# Side-chain swaps in a minibinder against a DUF3303 protein

The target was a DUF3303 domain-containing protein from Streptomycetaceae.

Target sequence: MRVLLTVQMDTEKANKAITGKTLAHTMKSVFERIKPEAAYFGTKDGMRTAYVVFELDEPSDIPTVAEPFFQDLGAKVTFMPVMNFDEVQAGLQKVGAS

Starting binder: SESKAEKIEREVKERLEAIMAISAKMPGYFDDKTLELALKVGDLAFRYEQAKAKGASDEELEKIAEEWLDAVIELLKYLIKIYKERKKENS

The predicted pose of the binder on its target:
């Protein structure tokens, strides 16, 4: 299932992770595991925020993705099901197919 | 009466849009350098927003905005290089 992972980082922990040069290490270790389709880095609510699109195979994989961000970055983490344009179109065909 | 920092913000936004557009043409492409450059861009966005929220001087905001634009340009140039290299390999 395609999901949008949102990682909103605690400011103090993210400051320490940037100063200690561990933020890239944390991100790299998770990205090697999940192999994201896309990732963007910006801000939300005045906090550093990562937006990551990837394939979530099963719900039991959620802790393997979320725990590094909880432990290292004190992050607020969300997973939201999303669709690309083709998936929206396929879903609409199912609605119209009767 | 747009400040210099505000003009730079607009230039940053335009290049971020270009980054998103070229990234969409290379789904799943994340090497170490792309990740490092992208994280630098995000950190500078945060530093700029924090400085604005704290009422930093126009001079301080300009300095951060220039660093931010430089980082965004560096990331965009790198992604364009990678896009051209992948295009040659697929032809």
């Amino acid at each position: 299932m395609r999901v949008l992972l949102t990682v909103q980082m605690d400011t103090e922990k993210a400051n320490k992770a940037i100063t200690g040069k561990t933020l890239a290490h944390t991100m790299k270790s998770v990205f090697e595991r999940i192999k994201p389709e896309a990732a963007y880095f910006g801000t939300k609510d005045g906090m550093r925020t990562a937006y990551v699109v990837f394939e979530l195979d099963e719900p039991s994989d959620i802790p393997t993705v979320a725990e590094p961000f909880f432990q290292d970055l004190g992050a607020k983490v969300t997973f939201m099901p999303v669709m690309n344009f083709d998936e929206v179109q396929a879903g609409l065909q199912k609605v119209g197919a009767s | 009466s747009e400040s210099k920092a505000e003009k730079i913000e607009r230039e940053v936004k335009e290049r971020l849009e270009a980054i998103m557009a070229i990234s969409a043409k290379m789904p799943g492409y994340f090497d170490d350098k792309t990740l490092e450059l992208a994280l630098k861009v995000g950190d500078l966005a945060f530093r700029y927003e924090q400085a604005k929220a704290k009422g930093a001087s126009d001079e301080e905001l300009e300095k951060i905005a220039e660093e931010w634009l430089d980082a965004v340009i560096e990331l965009l140039k790198y992604l364009i290089k990678i896009y051209k290299e992948r295009k040659k390999e697929n032809s």

Nothing here was measured in the lab; all structures and binding effects were computational predictions.

## 1. G28A

In the presence of G28A, predicted binding to the target appeared diminished. The binder's loop residue Gly28 had made a backbone-to-backbone hydrogen bond with target Glu37, whereas the alanine variant gave no reliable bound structure. The loop may have needed a conformation that glycine adopts more easily. The starting design remained the incumbent.

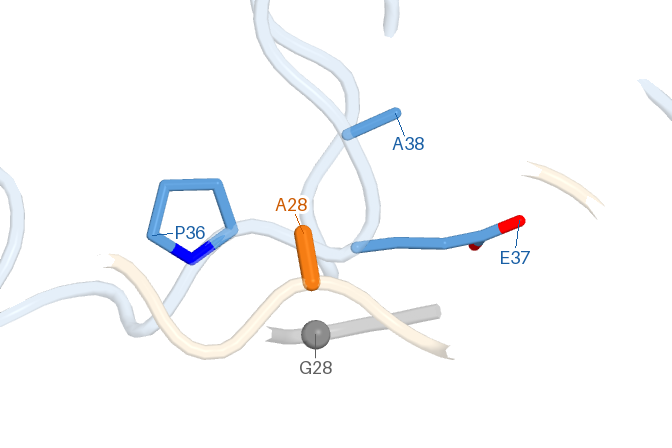
G28A beside target Pro36, Glu37 and Ala38, with the old side chain in gray, the new one in orange and target residues in blue. Throughout, dashed lines are the polar contacts of just the one model drawn; the text counts only contacts that most of the models share.

## 2. A18G

The prediction for A18G amounted to a neutral change. Neither alanine nor glycine made a consistent target contact from this spot in the binder's first helix, and the swap was not kept.

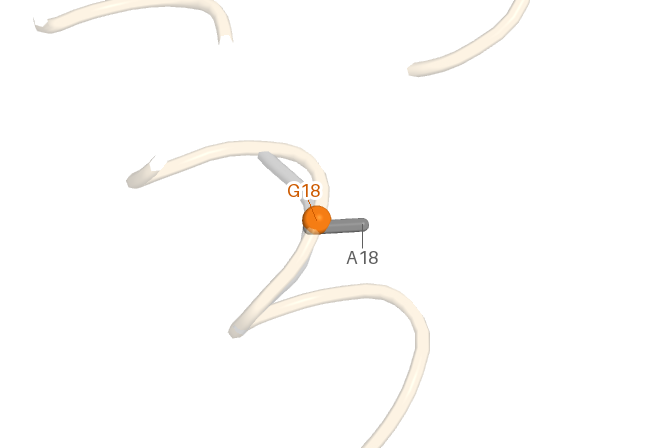
A18G, with no target residue near enough to draw.

## 3. D43W

The binder was changed by D43W, and a severe impairment of predicted binding followed. Asp43, in its second helix, had rested against target Ile18 and formed a salt bridge with target Arg48. The variant could not be placed with confidence, probably because tryptophan removed the charge pairing and added considerable bulk.

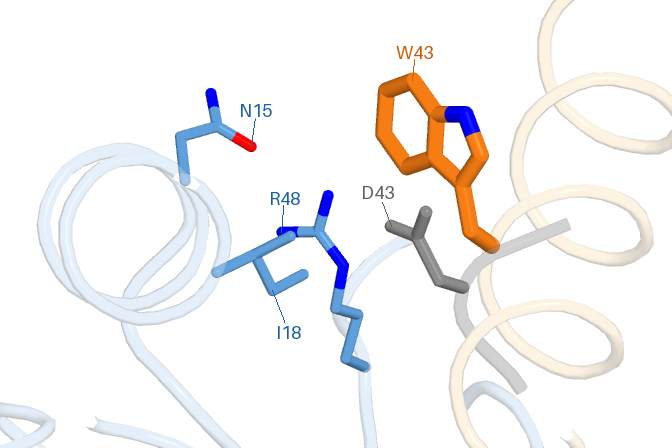
D43W with target Asn15, Ile18 and Arg48.

## 4. L35F

With L35F swapped in, the design ended up a weaker predicted binder. Leu35, also in helix 2, had nestled among target Met27, Lys28, Phe31 and Phe41. No dependable binding arrangement emerged with phenylalanine, suggesting that this largely hydrophobic patch could not accommodate a larger, rigid ring.

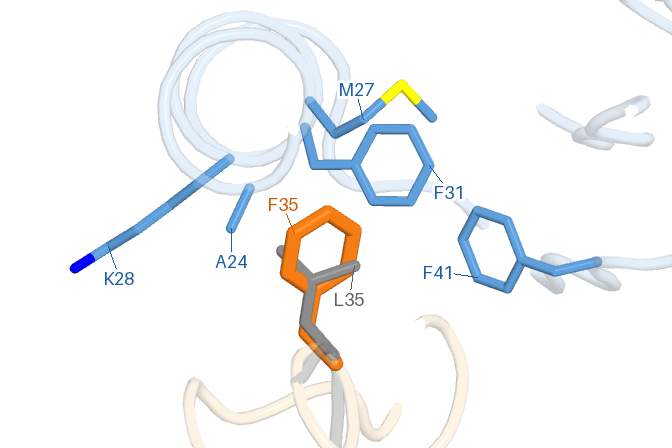
L35F among target Ala24, Met27, Lys28, Phe31 and Phe41.

## 5. L39I

For L39I, predicted affinity improved over the incumbent. Leu39 in binder helix 2 had touched target Leu23, Ala24, Met27 and Phe41, and isoleucine kept all but Met27. Its branch lies closer to the backbone and may have suited this nonpolar surface better, though the contacts alone did not explain the gain. This variant became the incumbent.

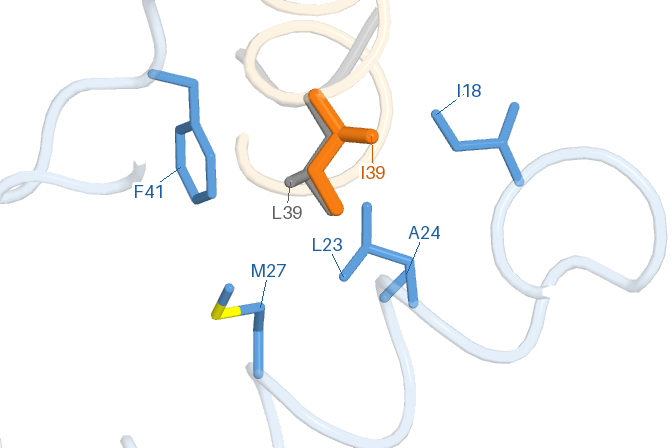
L39I with target Ile18, Leu23, Ala24, Met27 and Phe41.

## 6. F30M

With F30M, modelled binding improved. The binder's loop residue Phe30 had lain against target Phe31, Pro36, Glu37, Ala38 and Ala39, while methionine touched only Phe31 and Ala39. However, neighboring binder Tyr29 gained a contact with target Ala38 and a hydrogen bond to the backbone of target Ala39. A flexible side chain perhaps let the loop settle more comfortably. F30M was carried forward alongside L39I.

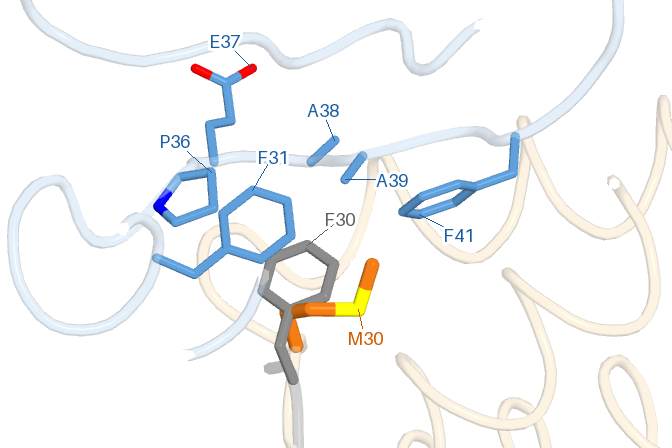
F30M near target Phe31, Pro36, Glu37, Ala38, Ala39 and Phe41.

## 7. D32E

In the presence of D32E, computed binding appeared reduced. Like Asp32 in binder helix 2, glutamate contacted target Lys28 and formed a salt bridge with it. Elsewhere, binder Tyr29 lost its hydrogen bond to target Ala39, and binder Met30 lost contact with target Phe31. The longer side chain may have preserved the charge pair at the cost of a poorer fit.

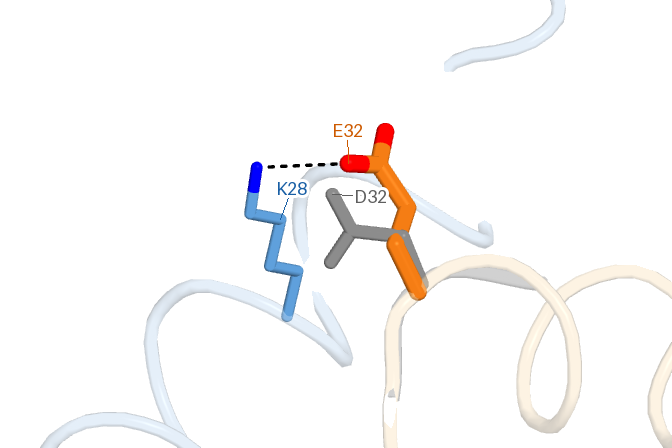
D32E beside target Lys28.

## 8. L35F

The verdict on L35F, now made alongside Ile39 and Met30, was a large predicted setback. Binder Leu35 had still been seated against target Met27, Lys28, Phe31 and Phe41, and phenylalanine again yielded no trustworthy complex. The accepted swaps had apparently made no room for the ring.

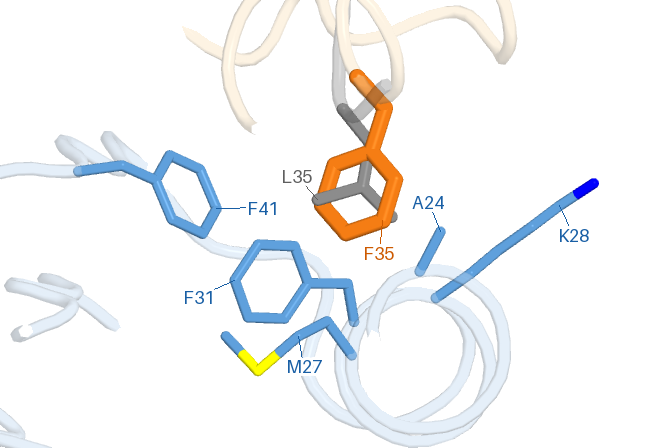
L35F with target Ala24, Met27, Lys28, Phe31 and Phe41.

## 9. I39N

The binder was altered by I39N, and what followed was a steep fall in predicted binding. Its Ile39 had covered target Leu23, Ala24 and Phe41, but the asparagine variant had no convincing placement. Since the side chains are similar in size, the likely problem was burying a polar amide against a greasy surface.

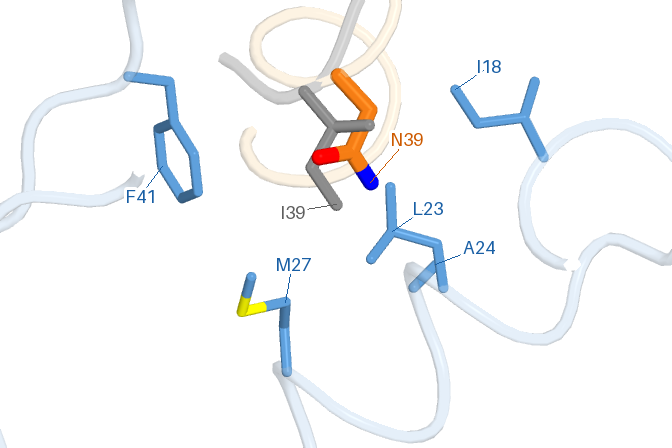
I39N facing target Ile18, Leu23, Ala24, Met27 and Phe41.

## 10. Q50L

Swapping in Q50L left a far weaker binder in the prediction. Gln50 in helix 2 had hydrogen-bonded to the backbone of Gly46 in a target loop. Leucine's side chain cannot make that bond and found no lasting contact in its place, suggesting that the glutamine was an important polar anchor.

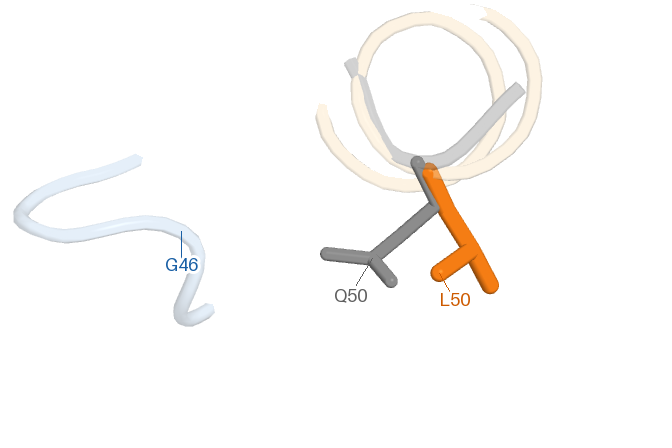
Q50L beside target Gly46.

## 11. A38L

For A38L, expected affinity was greatly diminished versus the incumbent. Both alanine and leucine touched target Phe41 from binder helix 2. With leucine, though, binder Tyr29 lost its hold on target Ala38 and Ala39, and binder Met30 came away from target Ala39. The extra bulk may have wedged the surfaces apart.

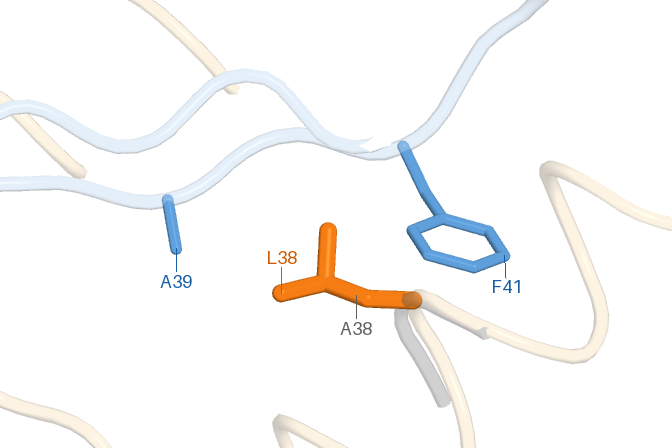
A38L with target Ala39 and Phe41.

## 12. I39W

With I39W, predicted binding weakened sharply. The fit of binder Ile39 against target Leu23, Ala24 and Phe41 gave way to an uncertain complex. Tryptophan was probably too large. Taken with the leucine and asparagine results, this pointed to a site that selected for shape as well as hydrophobicity.

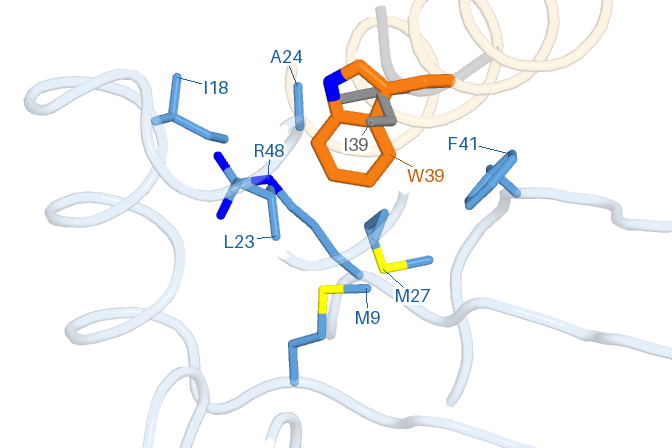
I39W among target Met9, Ile18, Leu23, Ala24, Met27, Phe41 and Arg48.

## 13. M20E

In the presence of M20E, modelled binding appeared much diminished. Met20 in binder helix 1 had leaned on target Tyr40, and glutamate did too, so the contacts offered no explanation. Plausibly, methionine suited the aromatic ring, whereas a carboxylate paid a penalty for being partly shielded from water.

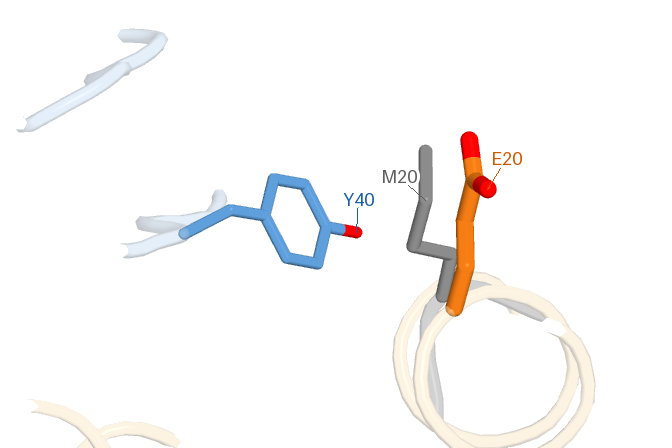
M20E against target Tyr40.

## 14. D32N

In short, D32N was a predicted setback. The binder's new asparagine still touched target Lys28 but lacked the charge for the salt bridge that Asp32 had made. Together with D32E, this suggested that the position needed both a negative charge and a short reach.

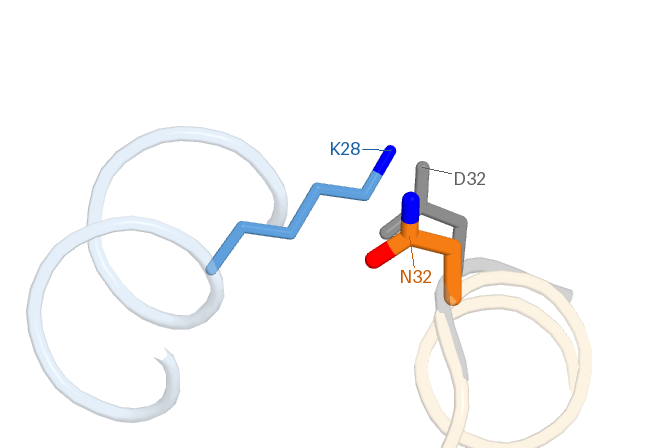
D32N beside target Lys28.

## 15. M26H

The binder was changed by M26H, and its computed binding was impaired. Its loop residue Met26 had only grazed target Glu37, and histidine made no persistent contact. Binder Tyr29 also lost its interactions with target Ala38 and Ala39, and binder Gln50 its hydrogen bond to target Gly46. Methionine may therefore have helped indirectly, by positioning other parts of the binder.

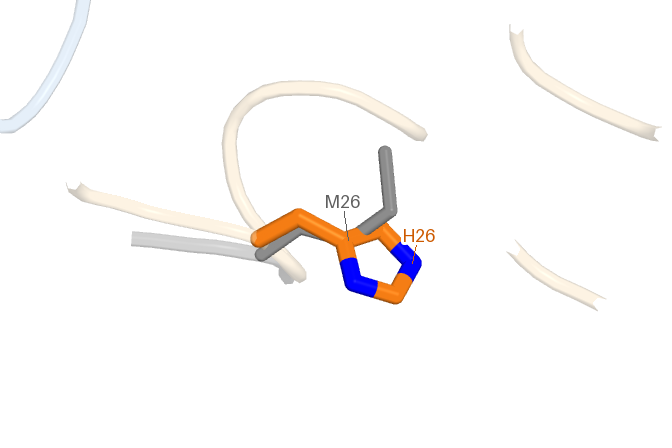
M26H, with no target residue close enough to show.

## 16. A38S

Once A38S was swapped in, the design ended up a stronger predicted binder. Serine kept the contact that binder Ala38 had made with target Phe41. Binder Tyr29 lost its interactions with target Ala38 and Ala39, and binder Met30 its contact with target Phe31, so the contacts did not account for the gain.

Because A38L had shed the same Tyr29 interactions, their loss alone was unlikely to explain that result, and leucine's size seemed the better explanation. The serine variant became the incumbent.

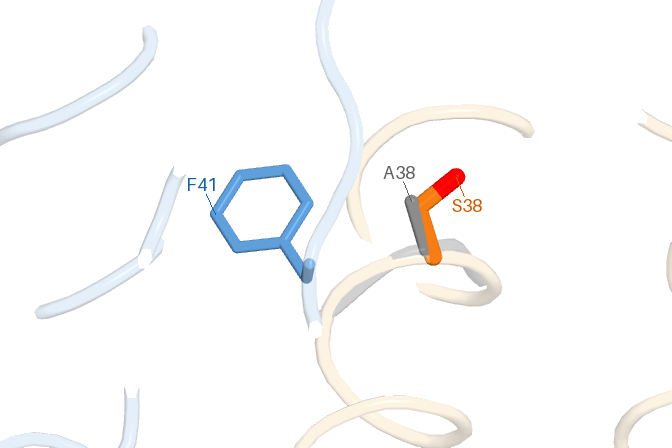
A38S against target Phe41.

## 17. S3T

For S3T, predicted affinity stayed about level with the incumbent. Neither serine nor threonine engaged the target consistently from this loop position near the binder's N terminus. The swap was not adopted.

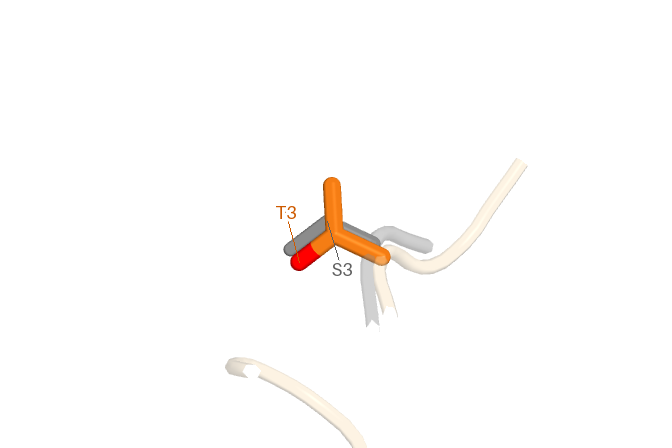
S3T, with no target residue within drawing range.

## 18. I82V

With I82V, modelled binding held steady. Ile82 in binder helix 3 had no regular contact with the target, nor did the smaller valine, and the incumbent stayed in place.

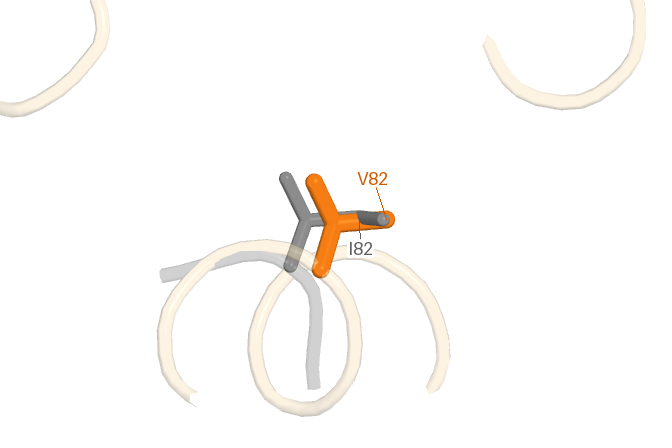
I82V, with no target residue near enough to appear.

## The final design and what the predictions favored

The best design carried F30M+A38S+L39I and was predicted to bind far better than the starting binder, with a confidently modelled interface.

Final binder: SESKAEKIEREVKERLEAIMAISAKMPGYMDDKTLELSIKVGDLAFRYEQAKAKGASDEELEKIAEEWLDAVIELLKYLIKIYKERKKENS

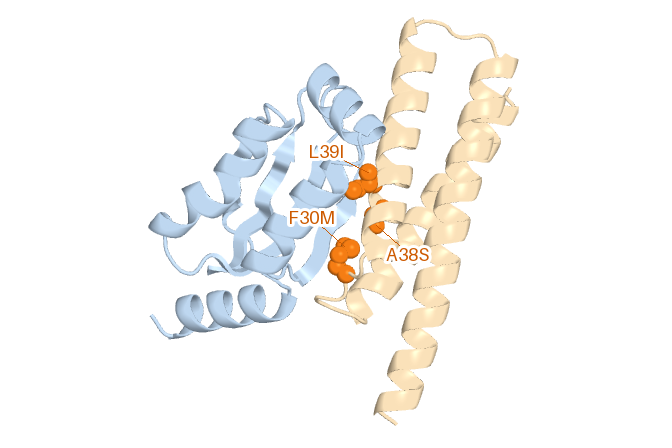
The whole final complex, with the target in pale blue, the binder in pale orange and the side chains of F30M+A38S+L39I as orange spheres.

The predictions favored an interface carried mainly by binder helix 2. At its center, medium-sized aliphatic side chains, Leu35 and Ile39, covered target Phe41 and the target helix bearing Leu23, Ala24, Met27 and Phe31. Binder position 38 did best with a small residue, serine ahead of alanine.

Around that center, binder Asp32 and Asp43 paired with target Lys28 and Arg48 respectively, and binder Gln50 bonded to the backbone of target Gly46. Binder Phe46 lay against target Thr11, Gly46, Met47 and Arg48, binder Glu49 bonded to target Thr43, and binder Ser23 touched target Tyr40, although no swap tested these positions.

Outside helix 2, the models preferred binder Met20 against target Tyr40 and binder Gly28 for the backbone bond to target Glu37. They also preferred methionine at binder loop positions 26 and 30, even though neither was a steady contact in the final complex.

The swaps to avoid, by these predictions, were added bulk at binder positions 28, 35, 38, 39 or 43, a polar amide at 39, a negative charge at 20, histidine at 26, a longer or neutral side chain at 32, and loss of the hydrogen-bonding group at 50.